A minibinder against Plasmodium alpha-tubulin N-acetyltransferase

The surface this binder covered on Plasmodium alpha-tubulin N-acetyltransferase was a stretch of strands rich in tyrosine and lysine, beside a loop bearing proline and asparagine. The structures and binding outcomes described here were all computed, and none was measured in an assay.

Target sequence: MKCVPSNKPPGEIKQLQIKKFTRDDLLFRRLENDVHKISHLSSKDQKLYGVLTSLVNIMDNDYKLYCLTHQNNLIGILKIGTKNLYLYDKKKLHYRSCTCVLDFYIMKDFQKRGLGIELFNCMLRDNTISPSNLCYDNPSYKMQNFLKKYFAPCNLIKQPNNFVTFDNYFV

Starting binder, 78 residues: GEISIEEARRLLRIVKRLEREADRQGDRDALRELQNTAAVLKVYLIEEGGLTPAEVEADAAADDADDADDARRRRRRR

Initially, the binder's N-terminus paired its backbone with the target's Leu93 and Tyr95, while its second helix lay across the target's Tyr86, Tyr88, Pro160 and Asn161. Each candidate carried binder substitutions made in the best design so far, called the parent.

Given p.Glu33Lys, p.Val40Ala, p.Glu47Asp and p.Glu48Tyr, the first candidate was expected to fall far short of the parent in binding. It could not be placed reliably on the target. Binder Glu33 had formed a salt bridge with target Lys83, which a lysine would probably repel. The other substitutions altered contacts with the target's Tyr86 and Tyr88, so the cause remained open.

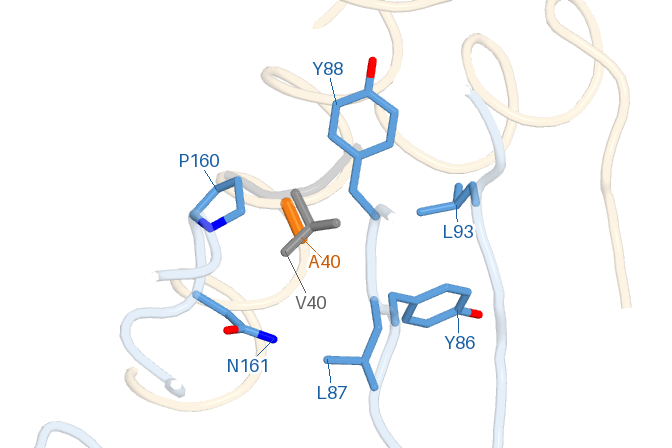
The p.Val40Ala substitution overlaid on the parent's pose near target Tyr86, Pro160 and Asn161, with the old side chain gray, the new one orange and target residues blue. Throughout, dashed lines are the polar contacts of just the one model drawn; the description keeps to bonds found in a majority of the models.

For p.Ile3Val with p.Tyr44Phe, predicted binding moved upward. Binder Val3 kept its backbone hydrogen bond to target Leu93 but no longer touched target Tyr95. Binder Phe44 rested on the target's Tyr88, Lys92 and Leu93, as the tyrosine had. Shedding a hydroxyl with no evident partner may have suited this greasy patch, though neither substitution was tested alone. Both were carried forward.

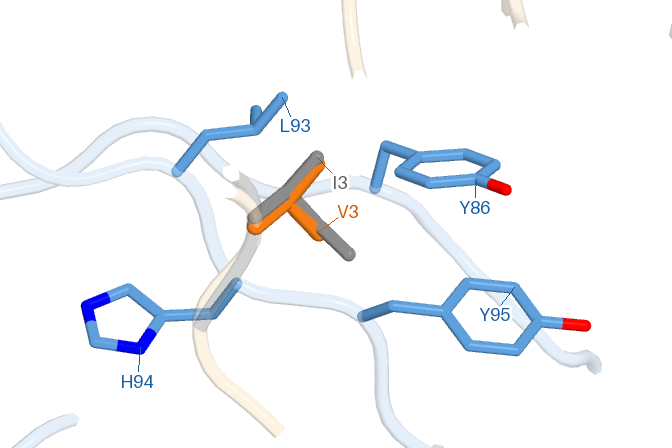
The p.Ile3Val substitution beside target Tyr86, Leu93 and Tyr95.

The model suggested that p.Val3Thr, p.Glu33Ser, p.Ala39Glu and p.Phe44Ala greatly hindered recognition of the target. No dependable pose emerged. Together they removed the charge facing target Lys83, stripped away the ring beside target Tyr88, and brought polar groups to positions that had touched the target's Leu93 and Pro160. Any of these could have contributed.

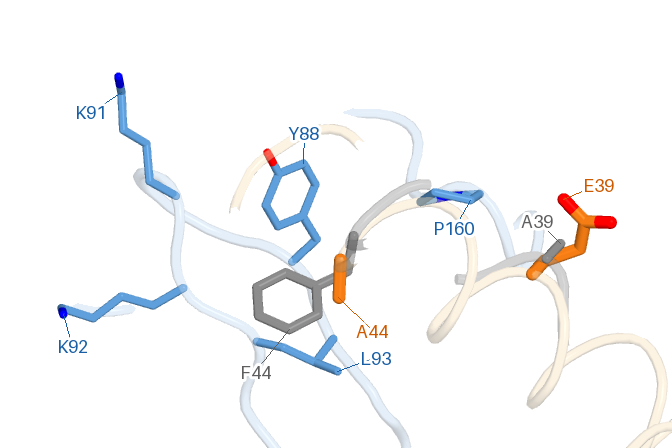
The p.Phe44Ala and p.Ala39Glu substitutions overlaid on the parent's pose near target Tyr88, Leu93 and Pro160.

Applied together, p.Ala8Ile and p.Phe44Glu were predicted to be roughly neutral for binding. Binder Ala8 had grazed target Leu93 and Phe44 had sat against it, but neither replacement made lasting contact. The binder adopted a different pose, so the tie did not show that glutamate suited the original site. The parent was retained.

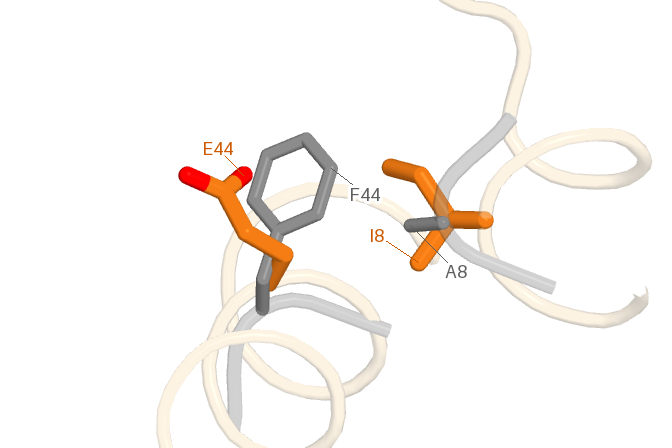
The p.Phe44Glu and p.Ala8Ile substitutions, with the old binder overlaid on the new pose and no target residue near enough to draw.

It seemed from the prediction that p.Arg32His, p.Asn36Thr, p.Val40Tyr and p.Phe44Tyr were highly unfavorable to binding. The model found no convincing arrangement. In the parent, binder Arg32 had paired with target Asp137, and binder Asn36 had hydrogen-bonded to the backbone of target Asn161. The shorter replacements might not reach those partners, and a tyrosine at binder position 40 might crowd target Tyr86.

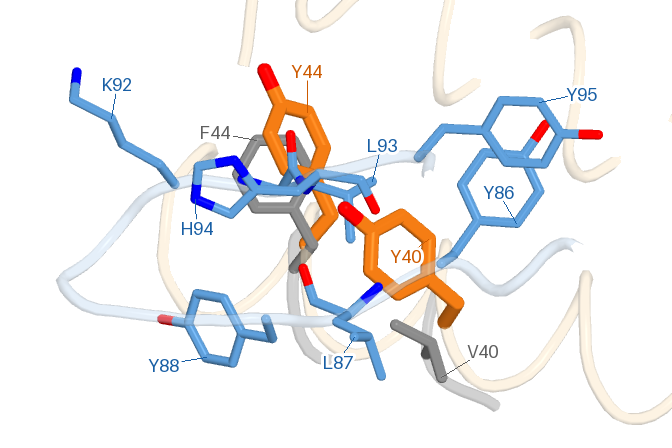
The p.Val40Tyr and p.Phe44Tyr substitutions overlaid on the parent's pose near target Tyr86, Tyr88 and Leu93.

With p.Leu11His, p.Asp29Glu, p.Thr37Ser and p.Val40Ser, the candidate was expected to surpass the parent in binding. Binder His11 added a hydrogen bond to target Tyr86, against which Ser37 still packed. Binder Glu29, one carbon longer than aspartate, reached the target's Tyr63 with a hydrogen bond and Lys83 with a salt bridge. Binder Ser40 gave up valine's packing on target Pro160 but hydrogen-bonded to the backbones of target Tyr86 and Asn161. A small hydroxyl can satisfy backbone groups that valine merely covers, and the new polar contacts plausibly outweighed the lost packing. All four substitutions entered the parent.

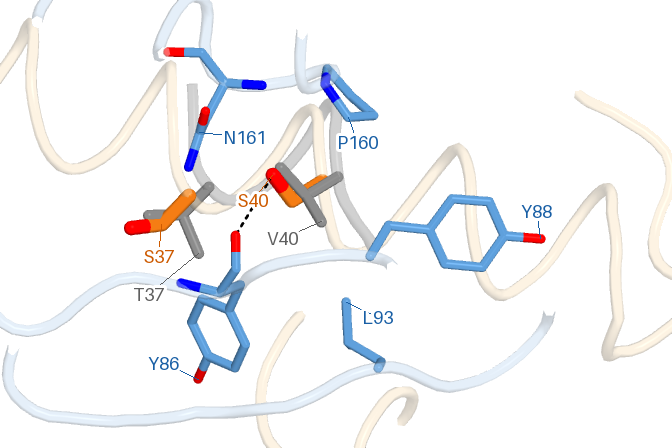
The p.Val40Ser and p.Thr37Ser substitutions among target Tyr86, Pro160 and Asn161.

The direction of predicted binding for p.Glu2Tyr with p.Phe44Leu was downward. Binder Tyr2 added contact with target His94 but offered no negative charge beside target Lys92. Binder Leu44 gained a backbone hydrogen bond to target Tyr88 yet lost touch with Lys92, and binder Glu48 let go of Tyr88. The flat phenylalanine ring may have supported this corner better than leucine.

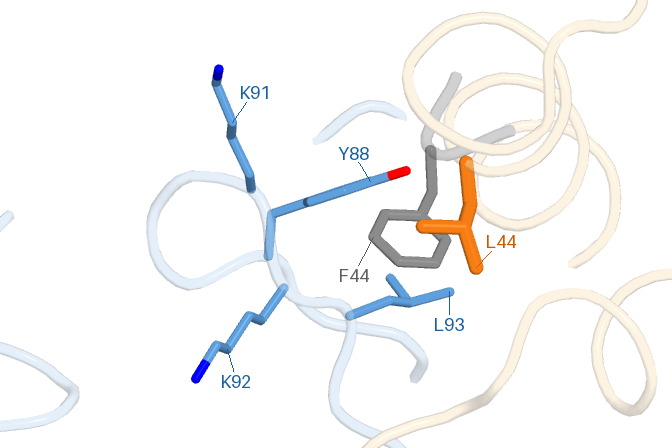
The p.Phe44Leu substitution beside target Tyr88, Lys92 and Leu93.

According to the model, p.Arg32Met and p.Ser40Lys severely impaired recognition. The binder's placement became uncertain. Methionine could not keep the salt bridge to target Asp137, and a long, charged lysine probably fitted poorly where serine had nestled between the target's Tyr86 and Asn161.

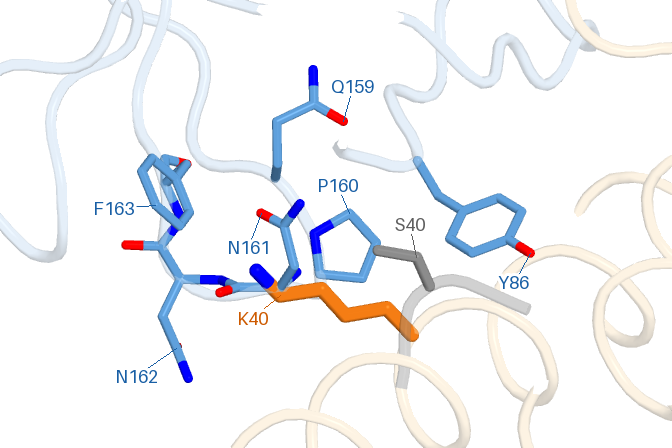
The p.Ser40Lys substitution overlaid on the parent's pose near target Tyr86, Pro160 and Asn161.

In combination, p.Glu33Lys, p.Ser40Gln, p.Val43Ile and p.Glu48Asp were predicted to be very detrimental to binding. No trustworthy pose was available to inspect. The set again pointed a lysine at target Lys83, added bulk near target Pro160, and shortened the acid that had reached target Tyr88. Their separate effects were unknown.

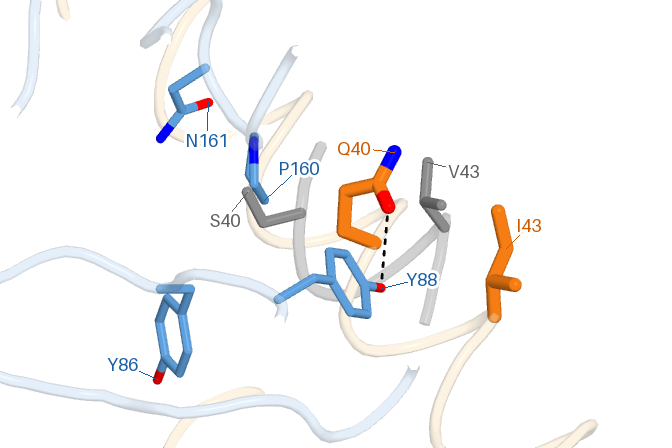
The p.Ser40Gln and p.Val43Ile substitutions near target Tyr86, Tyr88, Pro160 and Asn161.

Placed in the parent, p.Ser40Val, p.Leu41Phe and p.Glu48Ser appeared strongly unfavorable to modelled binding. Binder Val40 recovered packing on target Pro160 but surrendered serine's backbone hydrogen bonds, while Phe41 extended to target Leu93. Binder Ser48 still hydrogen-bonded to target Tyr88 without packing against it. The binder's His11 also lost its hydrogen bond, and Arg32 its salt bridge. Extra hydrophobic contact apparently did not compensate.

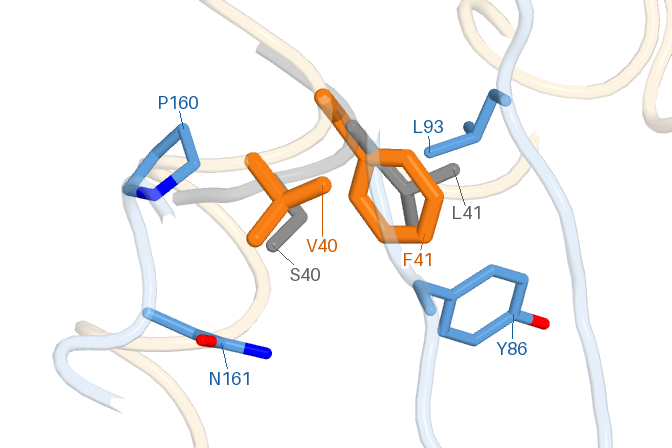
The p.Ser40Val and p.Leu41Phe substitutions beside target Tyr86, Leu93 and Pro160.

Given p.Asn36Leu and p.Glu48Asp, binding was expected to fall well below the parent's. Binder Leu36 still touched target Asn161 but could not reproduce asparagine's hydrogen bonds to that backbone and to target Asn162. Binder Ser40 lost its bond to Asn161 too. Binder Asp48 kept a hydrogen bond to target Tyr88 but no longer lay against it or target Lys91, suggesting that glutamate's length mattered as well as its charge.

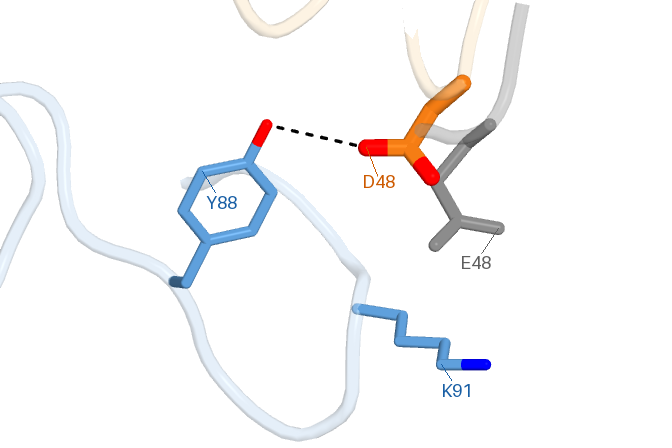
The p.Glu48Asp substitution beside target Tyr88 and Lys91.

For p.Ser37Val with p.Glu48Trp, predicted binding turned sharply downward. Binder Val37 still met target Tyr86, and Trp48 kept glutamate's partners while adding target Lys90. Binder Ser40 lost its hydrogen bond to target Asn161, but the contacts alone hardly explained so large a drop. Removing an acid beside lysines, or placing a branched residue against Tyr86, may have been costly.

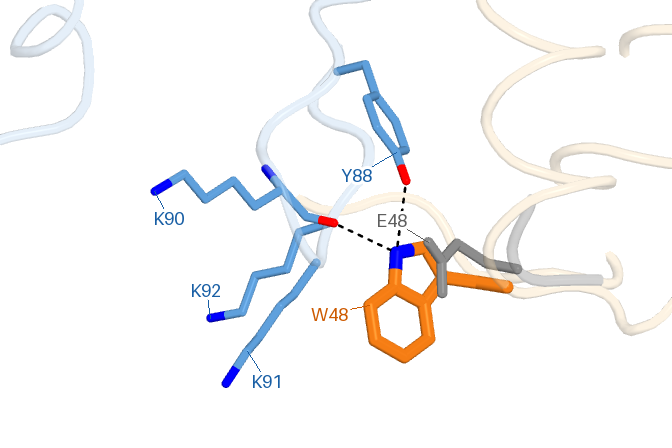
The p.Glu48Trp substitution among target Tyr88, Lys90, Lys91 and Lys92.

The model indicated that p.Gly1Ile, p.Glu2Trp, p.Asn36Thr and p.Glu48Asp hindered recognition considerably. It settled on no credible pose. Bulky residues at the binder's tip might have disturbed its backbone pairing with target Tyr95, but positions 36 and 48, both altered in earlier poor candidates, were equally suspect.

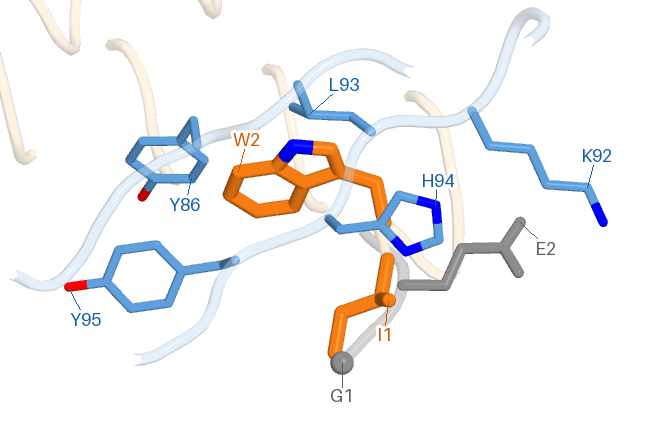
The p.Gly1Ile and p.Glu2Trp substitutions overlaid on the parent's pose near target Lys92, His94 and Tyr95.

Applied to the parent, p.Glu2Leu and p.Arg32Gln were predicted to be detrimental to binding. Binder Leu2 touched the target's Lys92 and His94, as tyrosine had. Binder Gln32 lost the salt bridge to target Asp137 and only brushed target Asn162. Although binder Glu29 gained a hydrogen bond to target Asn57, removing two charges that complemented the target probably counted for more.

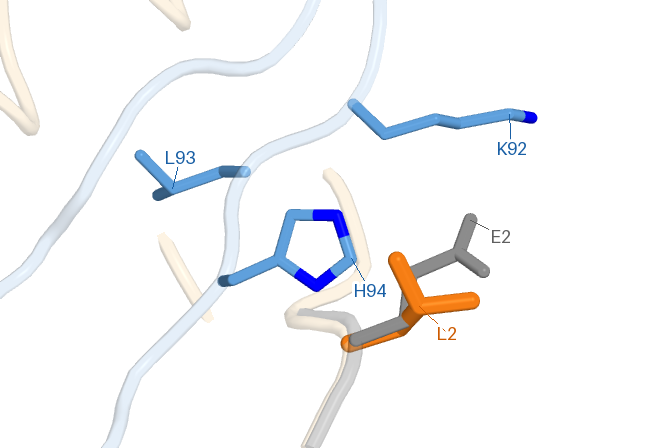
The p.Glu2Leu substitution beside target Lys92, Leu93 and His94.

It seemed that p.Leu31Phe, p.Leu34Tyr and p.Arg74Leu were favorable to predicted binding. Binder positions 31 and 34 made no sustained target contact before or after, so any effect was presumably indirect. Binder Leu74, in the fourth helix, packed against target Tyr95, giving the ring a nonpolar partner where arginine had made no steady contact. Binder Glu29 also gained a hydrogen bond to target Asn57, while Ser40 lost the one to target Tyr86. All three substitutions were kept, their individual contributions unresolved.

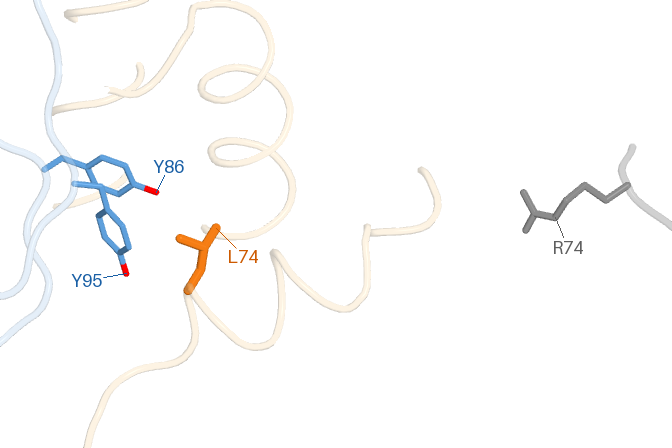
The p.Arg74Leu substitution near target Tyr86 and Tyr95, with the old binder overlaid on the new pose.

With p.Ser37Ile and p.Phe44Tyr, the candidate was expected to bind far less well than the parent. Both positions kept their target partners, but binder His11 stopped packing on target Tyr86, and binder Glu29 lost its hydrogen bonds to the target's Asn57 and Tyr63. The larger isoleucine may have nudged the helix, or the restored hydroxyl may have been unwelcome.

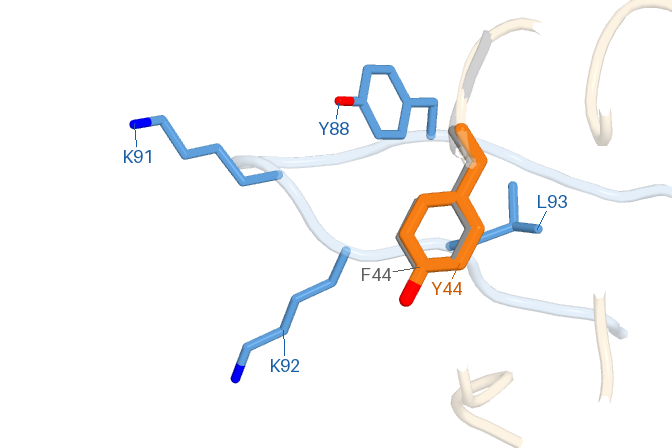
The p.Phe44Tyr substitution beside target Tyr88, Lys92 and Leu93.

The best design overall was therefore the candidate that introduced p.Leu31Phe, p.Leu34Tyr and p.Arg74Leu, inheriting p.Ile3Val, p.Leu11His, p.Asp29Glu, p.Thr37Ser, p.Val40Ser and p.Tyr44Phe. It was predicted to bind far better than the starting design, with a confidently modelled interface in which its arginine-rich tail also reached the target's Asp60, Asn61 and Ser97.

Final binder: GEVSIEEARRHLRIVKRLEREADRQGDREAFREYQNSAASLKVFLIEEGGLTPAEVEADAAADDADDADDARRLRRRR

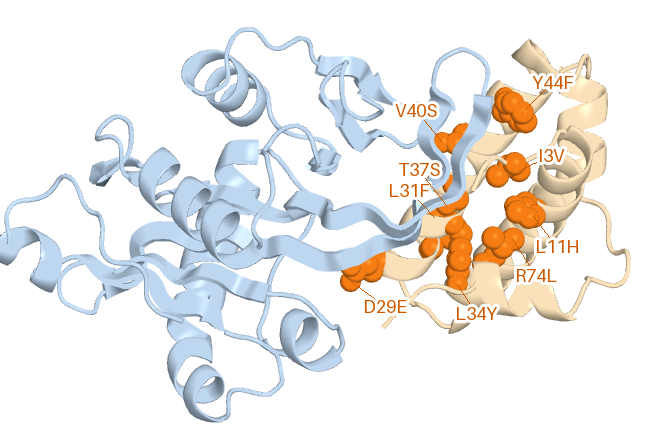
The whole final complex, with the target pale blue, the binder pale orange and side chains that differ from the start as orange spheres.

The predictions favored a binder that paired its N-terminal backbone with the target's Leu93 and Tyr95 and surrounded target Tyr86 with His11 and small serines at 37 and 40. They favored nonpolar binder residues at Val3, Phe44 and Leu74, against the target's Leu93, Tyr88 and Tyr95. The preferred polar partners were binder Asn36 for the target's Asn161 loop, Glu29 and Glu33 for target Lys83, and a full-length Glu48 for target Tyr88 and Lys91. They disfavored candidates with bulk at binder positions 37 or 40, lysine at 33, or replacements for Glu2, Arg32, Asn36 or Glu48. Because substitutions always came in groups, these preferences remained inferences.